# A nanobody on the helical face of a DNA-packaging protein

The surface this nanobody covered on its target, a DNA-packaging protein, was mostly helical, with hydrophobic side chains lying among charged ones. The target sequence may represent a single domain.

Target: MAETSNIDKIIADLGANYKDDKEVLSEILEEVSSIASDISNRQKEDIKLFPYIKKATKAIYLSRGAEGLTNRNEGSISTSFEDIIEKLRNDIIKSGLRRIK

Starting nanobody: EVQLVESGGGLVQPGGSLRLSCTTSTSSFSRYLMGWYRQAPGKQRELVASILHRGITKYADSMKGRFTISRDNARNTVFLEMNNLTTEDTAVYYCNAKRYTGLGGVENYWGQGTQVTVSS

Folding the sequences together gives this model.
């Protein structure tokens, strides 16, 4: 069974216009995965984290104004890294994914 | 407690350049979102640039490509390189470090600031 990589899933969500940005998206994905791991105390590869990691990765990518996208996005046009990561943190905690031990 | 120490501020003529540095006291520097903020007299503190722990950057729109944020995780230091300065860049520049954890909330540390004055 062929396994679709996490980066390929993100590009599929964003659309074909973003396939040429795979390298920068992969860098952002790695950063967000590490942050999510720090928030949850889970391994960054934990599949339960991926829906939240994907959302934050897309938001960070779009917030940098890459590709000259329109001002009407699913995320906020002027969203700071701070706001995106705070939302990621809140989503992980609200979903009960944080491990204490 | 993380302490942040800014340096590199001073008086510069319009068109000049400055390089700000912010050194941190923590061995966990690579876990922090770093940022530069500034506050001009009579104005609210505003974001200048942010850098994620591996180096992905974002700049405020008003910087017009004149400023570059970077970090050296081995030396626990974040930099702001400022070029083609104008009098509108006169402000106190603050270093900021944030870390998002599940336990104990969001860590948020500020430096004391370094004055940048652009004047002929």
């Amino acid at each position: 069974m062929a396994e679709t990589s996490n980066i390929d899933k993100i590009i599929a969500d964003l659309g074909a216009n973003y396939k040429d940005d795979k390298e920068v998206l992969s860098e952002i994905l790695e950063e967000v995965s590490s942050i999510a791991s720090d928030i949850s105390n889970r391994q960054k590869e934990d599949i339960k984290l991926f829906p939240y990691i994907k959302k934050a990765t897309k938001a960070i990518y779009l917030s940098r104004g890459a590709e000259g996208l329109t001002n009407r996005n699913e995320g906020s046009i002027s969203t700071s890294f701070e706001d995106i990561i705070e939302k990621l943190r809140n989503d992980i905690i609200k979903s009960g994914l944080r491990r204490i031990k | 407690e993380v302490q942040l120490v800014e340096s590199g501020g001073g008086l510069v003529q319009p068109g000049g350049s400055l390089r700000l540095s912010c050194t941190t006291s923590t061995s966990s520097f690579s876990r922090y979102l770093m940022g530069w903020y500034r506050q001009a007299p009579g104005k609210q503190r505003e974001l200048v640039a942010s850098i994620l722990h591996r180096g992905i950057t974002k700049y405020a729109d008003s910087m017009k490509g004149r400023f570059t944020i970077s970090r050296d995780n081995a030396r626990n230091t974040v930099f702001l390189e400022m070029n083609n300065l104008t009098t509108e860049d006169t402000a106190v520049y603050y270093c900021n470090a944030k870390r998002y954890t599940g336990l104990g909330g969001v860590e948020n540390y500020w430096g004391q600031g370094t004055q940048v004055t652009v004047s002929s």

The binder's CDR2 loop lay against target E31 and F81, while CDR3 reached target I39 and the helix running from E82 to R89. Numbering is sequential along each chain rather than by an antibody scheme, and swaps always name binder residues. All structures and binding effects here are model predictions, not experimental findings.

## The CDR2 and CDR3 footprint

Trial 1 applied I56R/V106I to the starting design. Binder I56 had packed against target I28, E31 and R64, and binder V106 against target R89. The variant came out far behind in the prediction, with no reliable placement. A positive charge beside target R64 may have been unwelcome, though neither swap was tested alone.

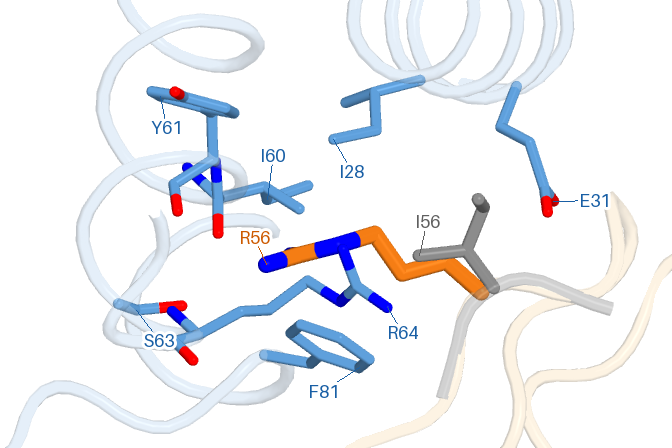
I56R overlaid on the earlier pose near target I28, E31 and R64, with the old side chain gray, the new one orange and target residues blue. Only one of the repeated predictions is pictured each time, with dashes for its possible hydrogen bonds; the text counts only contacts that most of the models share.

Trial 2 made T57V/K98R/Y100D/L103K. Binder T57 had hydrogen-bonded through its backbone to target R64, and binder K98 had formed a salt bridge with target E82. Binder Y100 had rested on target I39, I85, E86 and R89, while binder L103 grazed target R98. By the model, this design was much less likely to bind. The aspartate paired with target R89 but left I85 and E86, the salt bridges to target E82 and D38 disappeared, and neighboring backbone bonds broke. One new charge pair apparently could not repay those losses.

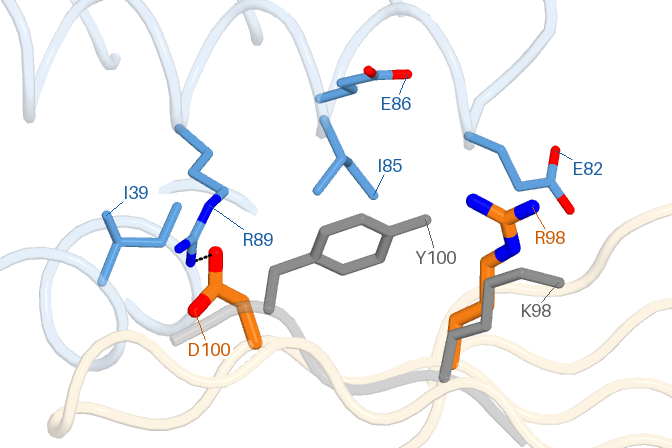
Y100D and K98R with target I39, E82, I85, E86 and R89.

In trial 3, R31Q/L52F/R99D/G105F, binder R31 and R99 had both formed salt bridges with target D38. Binder L52 had touched target E31, I60 and F81, and binder G105 had brushed target R89. The prediction put the variant far behind and gave no dependable pose. Removing both positive partners of target D38, and making one negative, was a plausible cause, as was crowding by the new rings.

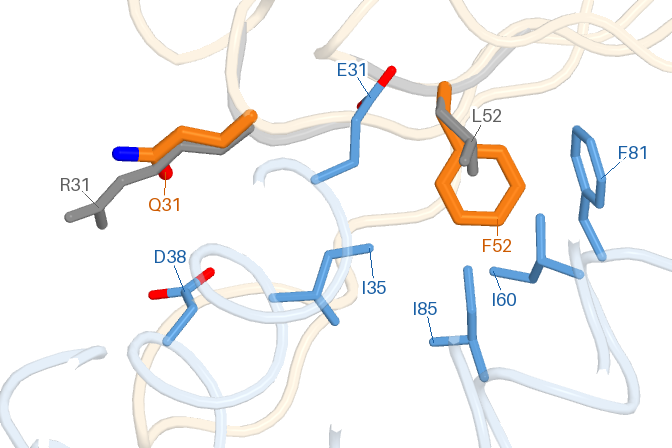
L52F and R31Q overlaid on the earlier pose, with target E31, D38, I60 and F81.

Trial 4, S50E/Y100E, changed a serine against target F81 and the tyrosine lying across target I85 and R89. Binding became far less likely by the model, which could not settle on a complex. Both glutamates may have been repelled by target E82 or E86.

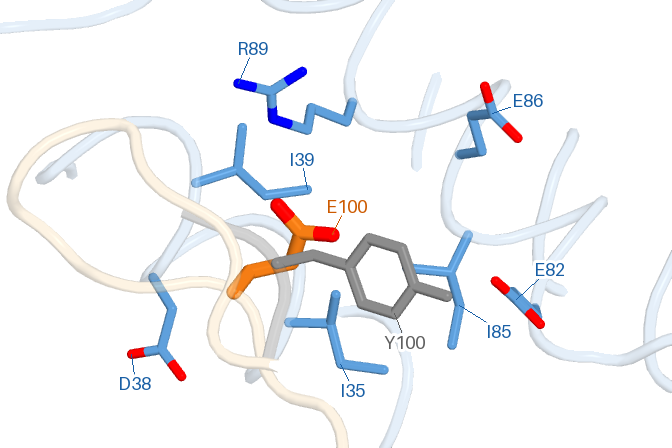
Y100E with target E82, I85, E86 and R89.

Trial 5 combined R54H/I56L/K58R/G102P. Binder R54 had packed on target E30 and E31, binder I56 on target I28, E31 and R64, and binder K58 on target S63 and F81. Binder G102 had shared a backbone hydrogen bond with target I39. The design fell far behind in the prediction. New contacts formed with target T79 and N41, but the bonds to target I39 and R64 were lost. Proline lacks a backbone NH, which could explain the loss at I39.

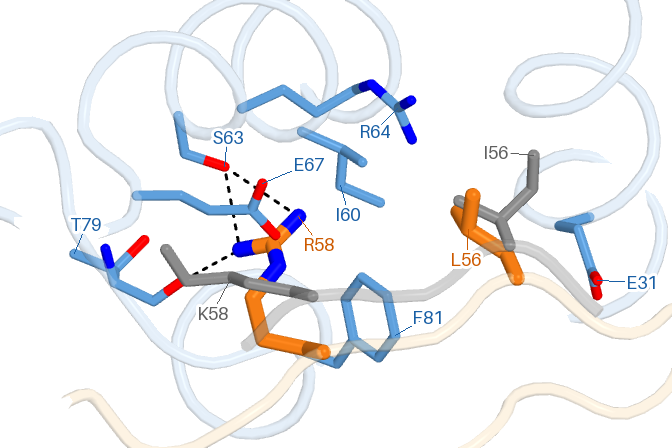
K58R and I56L with target E31, S63, R64, T79 and F81.

Trial 6 was G55L/Y100V. The glycine's backbone had bonded to target E31, and the tyrosine had covered target I85 and its neighbors. This variant was much less likely to bind, by the model, and its position was uncertain. Leucine may have strained a turn suited to glycine, and valine may have been too short to replace a ring.

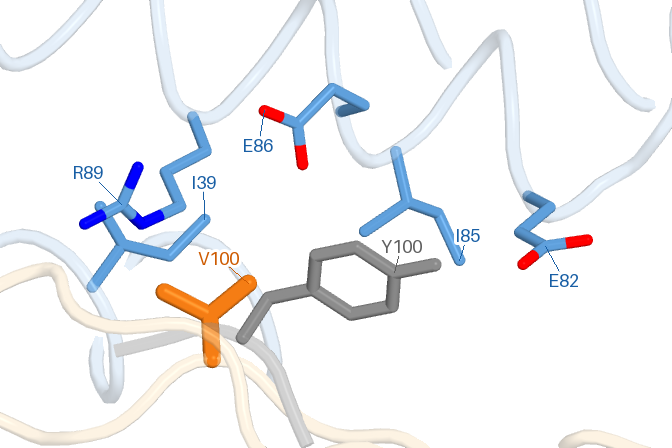
Y100V overlaid on the earlier pose, with target I39, I85, E86 and R89.

## Around target F81 and R89

Trial 7, S50T/T101S, altered a serine touching target F81 and a threonine whose backbone bonded to target R89. The prediction was essentially level, so the starting design stayed. Both contacts survived amid small changes nearby, as might be expected when similar hydroxyl side chains are exchanged.

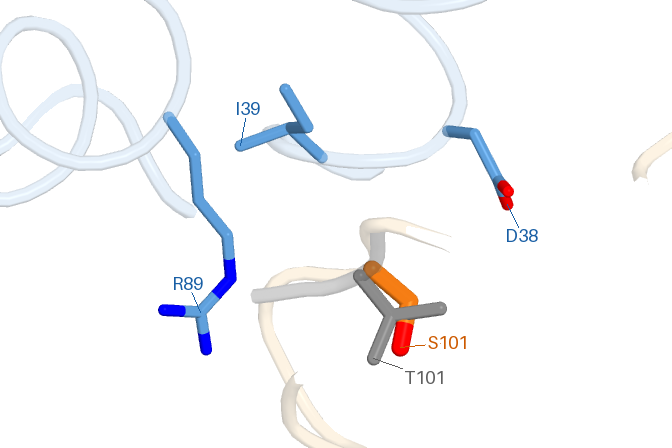
T101S with target D38, I39 and R89.

Trial 8 introduced Y100F/L103Y. Binder Y100 had packed on target I39, I85, E86 and R89, whereas binder L103 scarcely reached target R98. The pair came out ahead in the prediction and became the best design so far. The phenylalanine traded target I39 for E82 while keeping the other contacts, and the new tyrosine packed on target R98 and I100. Binder Y37 lost its hydrogen bond to target E82. Keeping one ring on the helix while adding another at the edge probably helped, although the credit could not be divided.

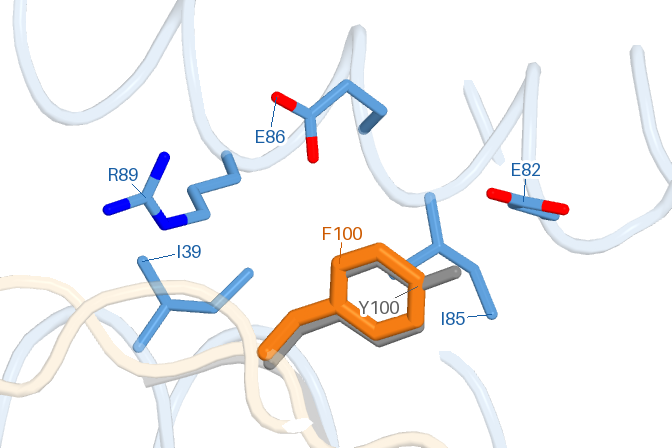
Y100F with target I39, E82, I85, E86 and R89.

Trial 9 added R54L/E107L to that design. Binder R54 had formed a salt bridge with target E30 and a hydrogen bond with target S34, but sat near the like-charged target K44. Binder E107 had no lasting contact. The model found binding about equally likely, and neither swap was kept. Leucine 54 retained the packing on target E30 and E31 and the backbone bond to E31. Relief from repulsion may have offset the lost polar contacts.

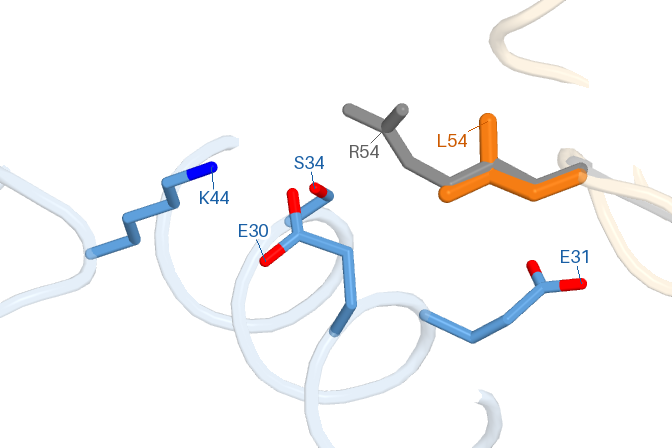
R54L with target E30, E31, S34 and K44.

Trial 10 made L33W/S50D/L52I/G105D. Binder L33, S50 and L52 had all touched target F81, and binder G105 had just reached target R89. The result was far behind in the prediction. The nanobody bound in a different modelled pose, with the tryptophan on target I28, R64 and F81, aspartate 50 paired with target R64, and the isoleucine on target E27. Added bulk and charge around target F81 may have displaced it.

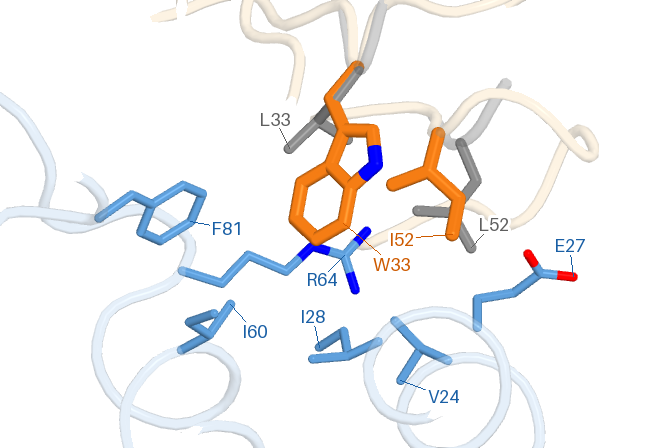
L33W and L52I with target E27, I28, R64 and F81, the old binder overlaid on the new pose.

Trial 11 was L52G/I56V/K58I/F100L. Binder L52 and K58 had packed on target F81, the lysine also bonding to target backbone. Binder I56 had touched target I28 and its neighbors, and binder F100 target I85 and R89. By the model, binding was far less likely, and no convincing complex emerged. Shrinking side chains in both loops probably removed too much packing.

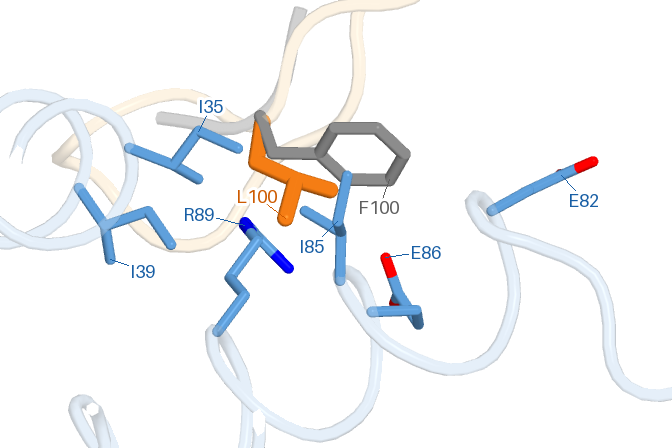
F100L overlaid on the earlier pose, with target E82, I85, E86 and R89.

## CDR3 between target D38 and E82

In trial 12, R99H/T101W, the arginine had paired with target D38 and the threonine's backbone had bonded to target R89. The variant came out behind in the prediction. Tryptophan packed on target I35, D38, I39 and I85, but histidine hardly reached D38, and the backbone bonds to target R89 and I39 vanished. The extra packing seemingly did not replace these polar links.

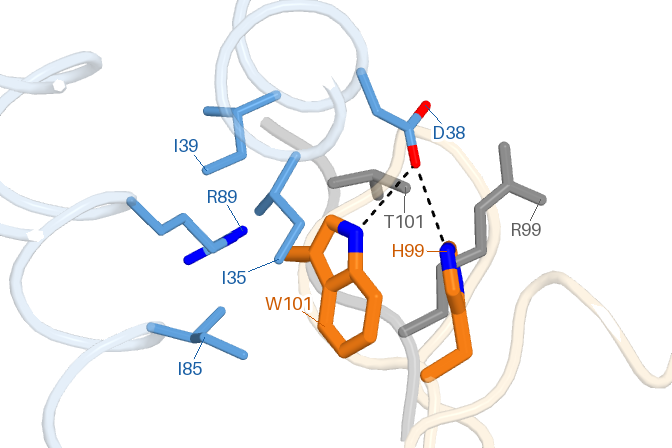
T101W and R99H with target I35, D38, I39, I85 and R89.

Trial 13, R99Y/T101E, changed the same partners of target D38 and R89. This design was much less likely to bind, by the model. The pose shifted, the tyrosine found no steady partner, and the glutamate only skimmed target I39. Target D38 had again lost a positive partner, and the added acid may have worsened matters.

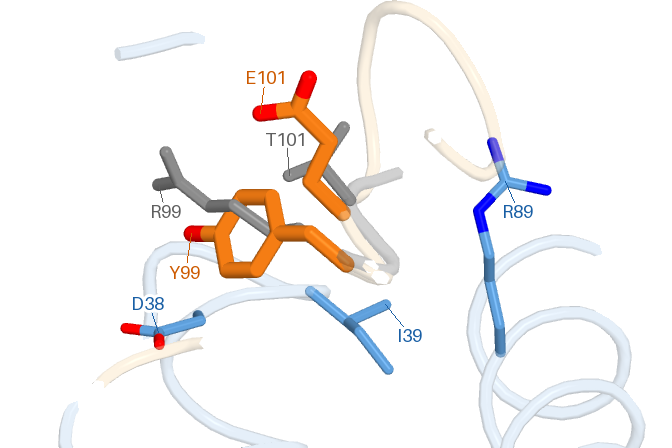
T101E and R99Y with target D38, I39 and R89.

Trial 14 tested L33M/V106L, where the leucine had packed on target F81 and E82 and the valine on target R89. The prediction placed it behind the best design so far. Methionine kept both contacts, but the new leucine left target R89, and binder L52 lost target I60. The compact valine may simply have fitted better.

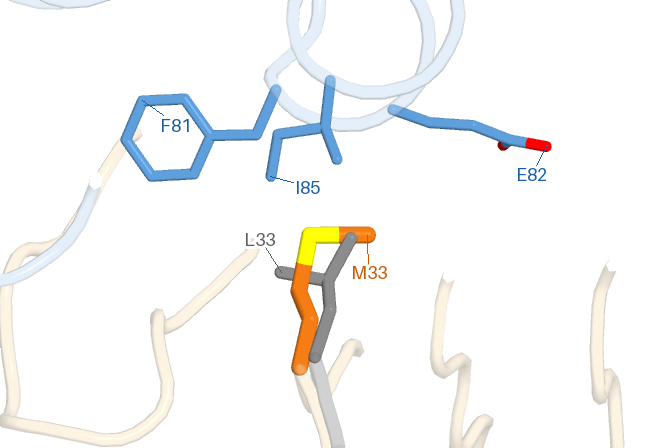
L33M with target F81, E82 and I85.

## CDR2 along target E31, and the periphery

Trial 15 made H53P/R54L/I56L/K58Q. Binder H53 had packed on target I35, and binder H53, R54 and I56 had made backbone bonds to target E31. Binder K58 had touched target F81 and bonded to the backbone of target S63 and I77. The variant was more likely to bind, by the model, and became the best design so far.

Proline kept the contact with target I35 but not the backbone bond, while both leucines kept theirs. Leucine 56 reached target F81, and glutamine bonded to the backbone of target T79 and F81 while packing on S80 and F81. Binder Y103 also gained target S40 and N41. A stiffer loop and closer engagement of target F81 were plausible reasons, but no swap was isolated. R54L had appeared in a level trial, and I56L in a losing one.

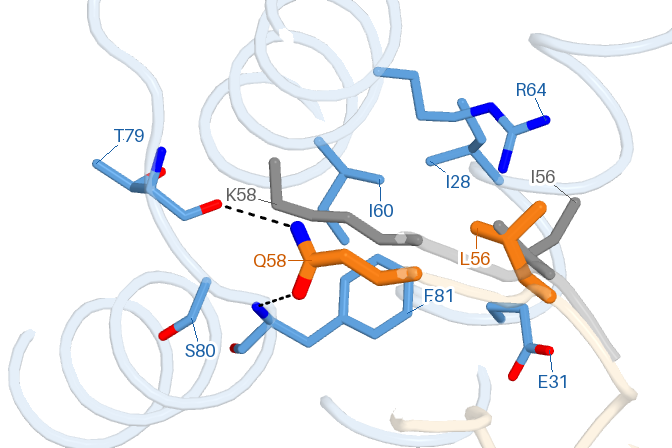
I56L and K58Q with target I28, E31, T79, S80 and F81.

Trial 16 applied G55N/T57D to the new design, at residues whose backbones had bonded to target E31 and R64, respectively. It came out far behind in the prediction, without a trustworthy pose. As in trial 6, replacing the glycine may have disturbed the turn, though the added acid could also have contributed.

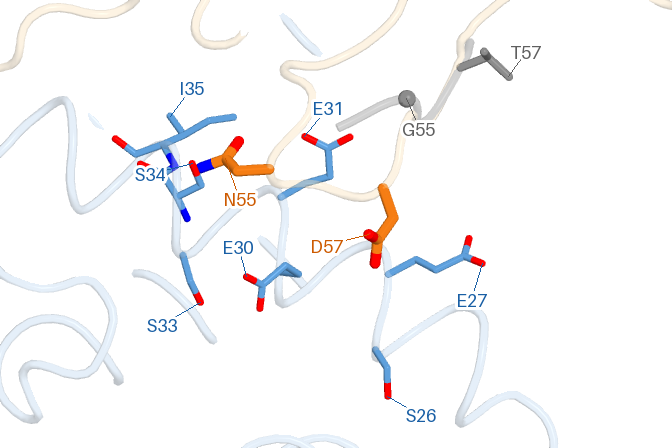
T57D and G55N overlaid on the earlier pose, with target E27, E30 and E31.

Trial 17 was S50T/L54V. The serine had by now only grazed target F81, while the leucine had packed on target E30 and E31. The model judged binding much less likely. Valine moved to target E27, and binder positions 54 to 56 lost their backbone bonds to target E31. Since S50T had been tolerated in trial 7, suspicion fell on valine, whose branching near the backbone may have distorted the loop.

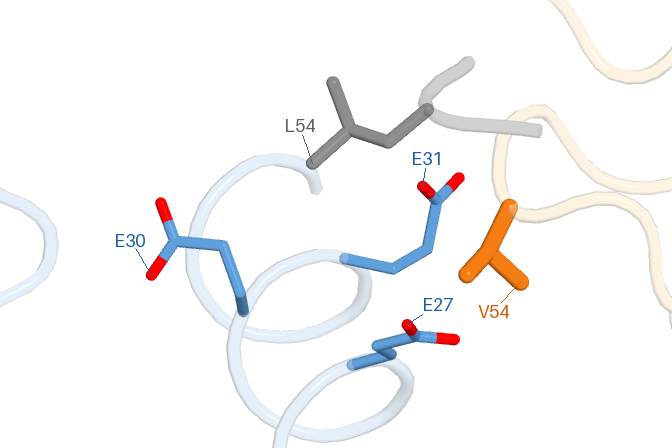
L54V with target E27, E30 and E31.

Trial 18, S28D/E107L, changed residues with no steady hold on the target. The prediction barely moved, and the swaps were not kept. Neither new side chain made a lasting contact, although binder Y103 exchanged target S40 and N41 for I100.

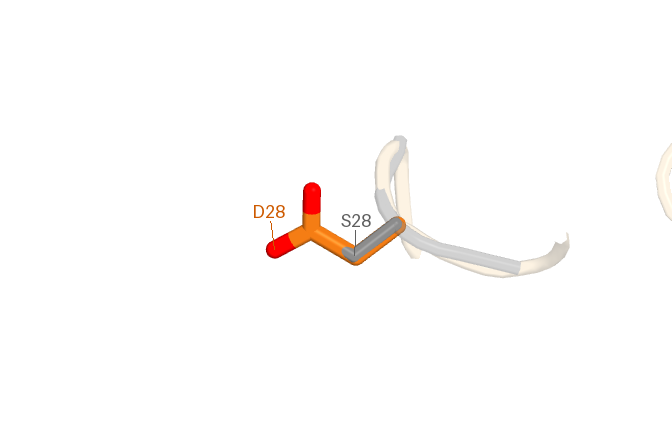
S28D, with no target residue close enough to be drawn.

## What the target wants

The overall best design came from trial 15 and carried H53P/R54L/I56L/K58Q/Y100F/L103Y. It finished far ahead of the start in the prediction, with a confidently modelled interface.

Final nanobody: EVQLVESGGGLVQPGGSLRLSCTTSTSSFSRYLMGWYRQAPGKQRELVASILPLGLTQYADSMKGRFTISRDNARNTVFLEMNNLTTEDTAVYYCNAKRFTGYGGVENYWGQGTQVTVSS

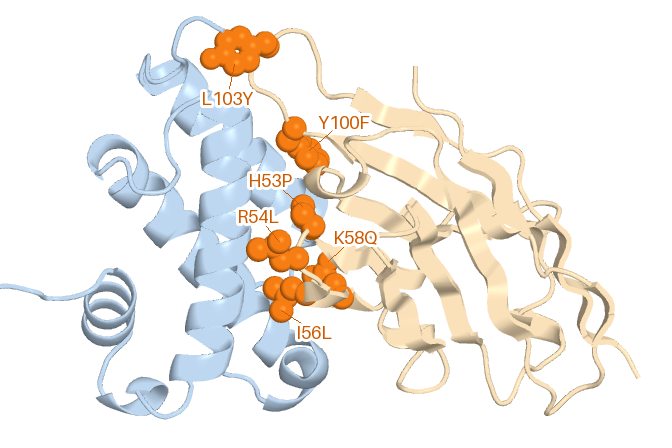
The whole final complex, with the target pale blue, the binder pale orange and side chains changed from the start as orange spheres.

The predictions favored a CDR2 whose backbone at positions 54 to 56 bonded to target E31, with proline 53, leucine 54 and glycine 55. They favored binder leucines 33, 52 and 56 around target F81, and glutamine 58 against the adjoining target backbone. In CDR3, they favored phenylalanine 100 over target I85 and R89, tyrosine 103 near target R98, and a compact valine 106. Small residues at binder 101 and 102 accompanied backbone bonds to target R89 and I39. Binder R31 and R99 supplied positive partners for target D38, and binder K98 did so for target E82.

The predictions disfavored designs that removed those salt bridges, replaced glycine 55, put valine at binder 54, placed acids at binder 50 or 100, or gave up the ring at 100. Because swaps always came in groups, these preferences remain inferences about individual positions.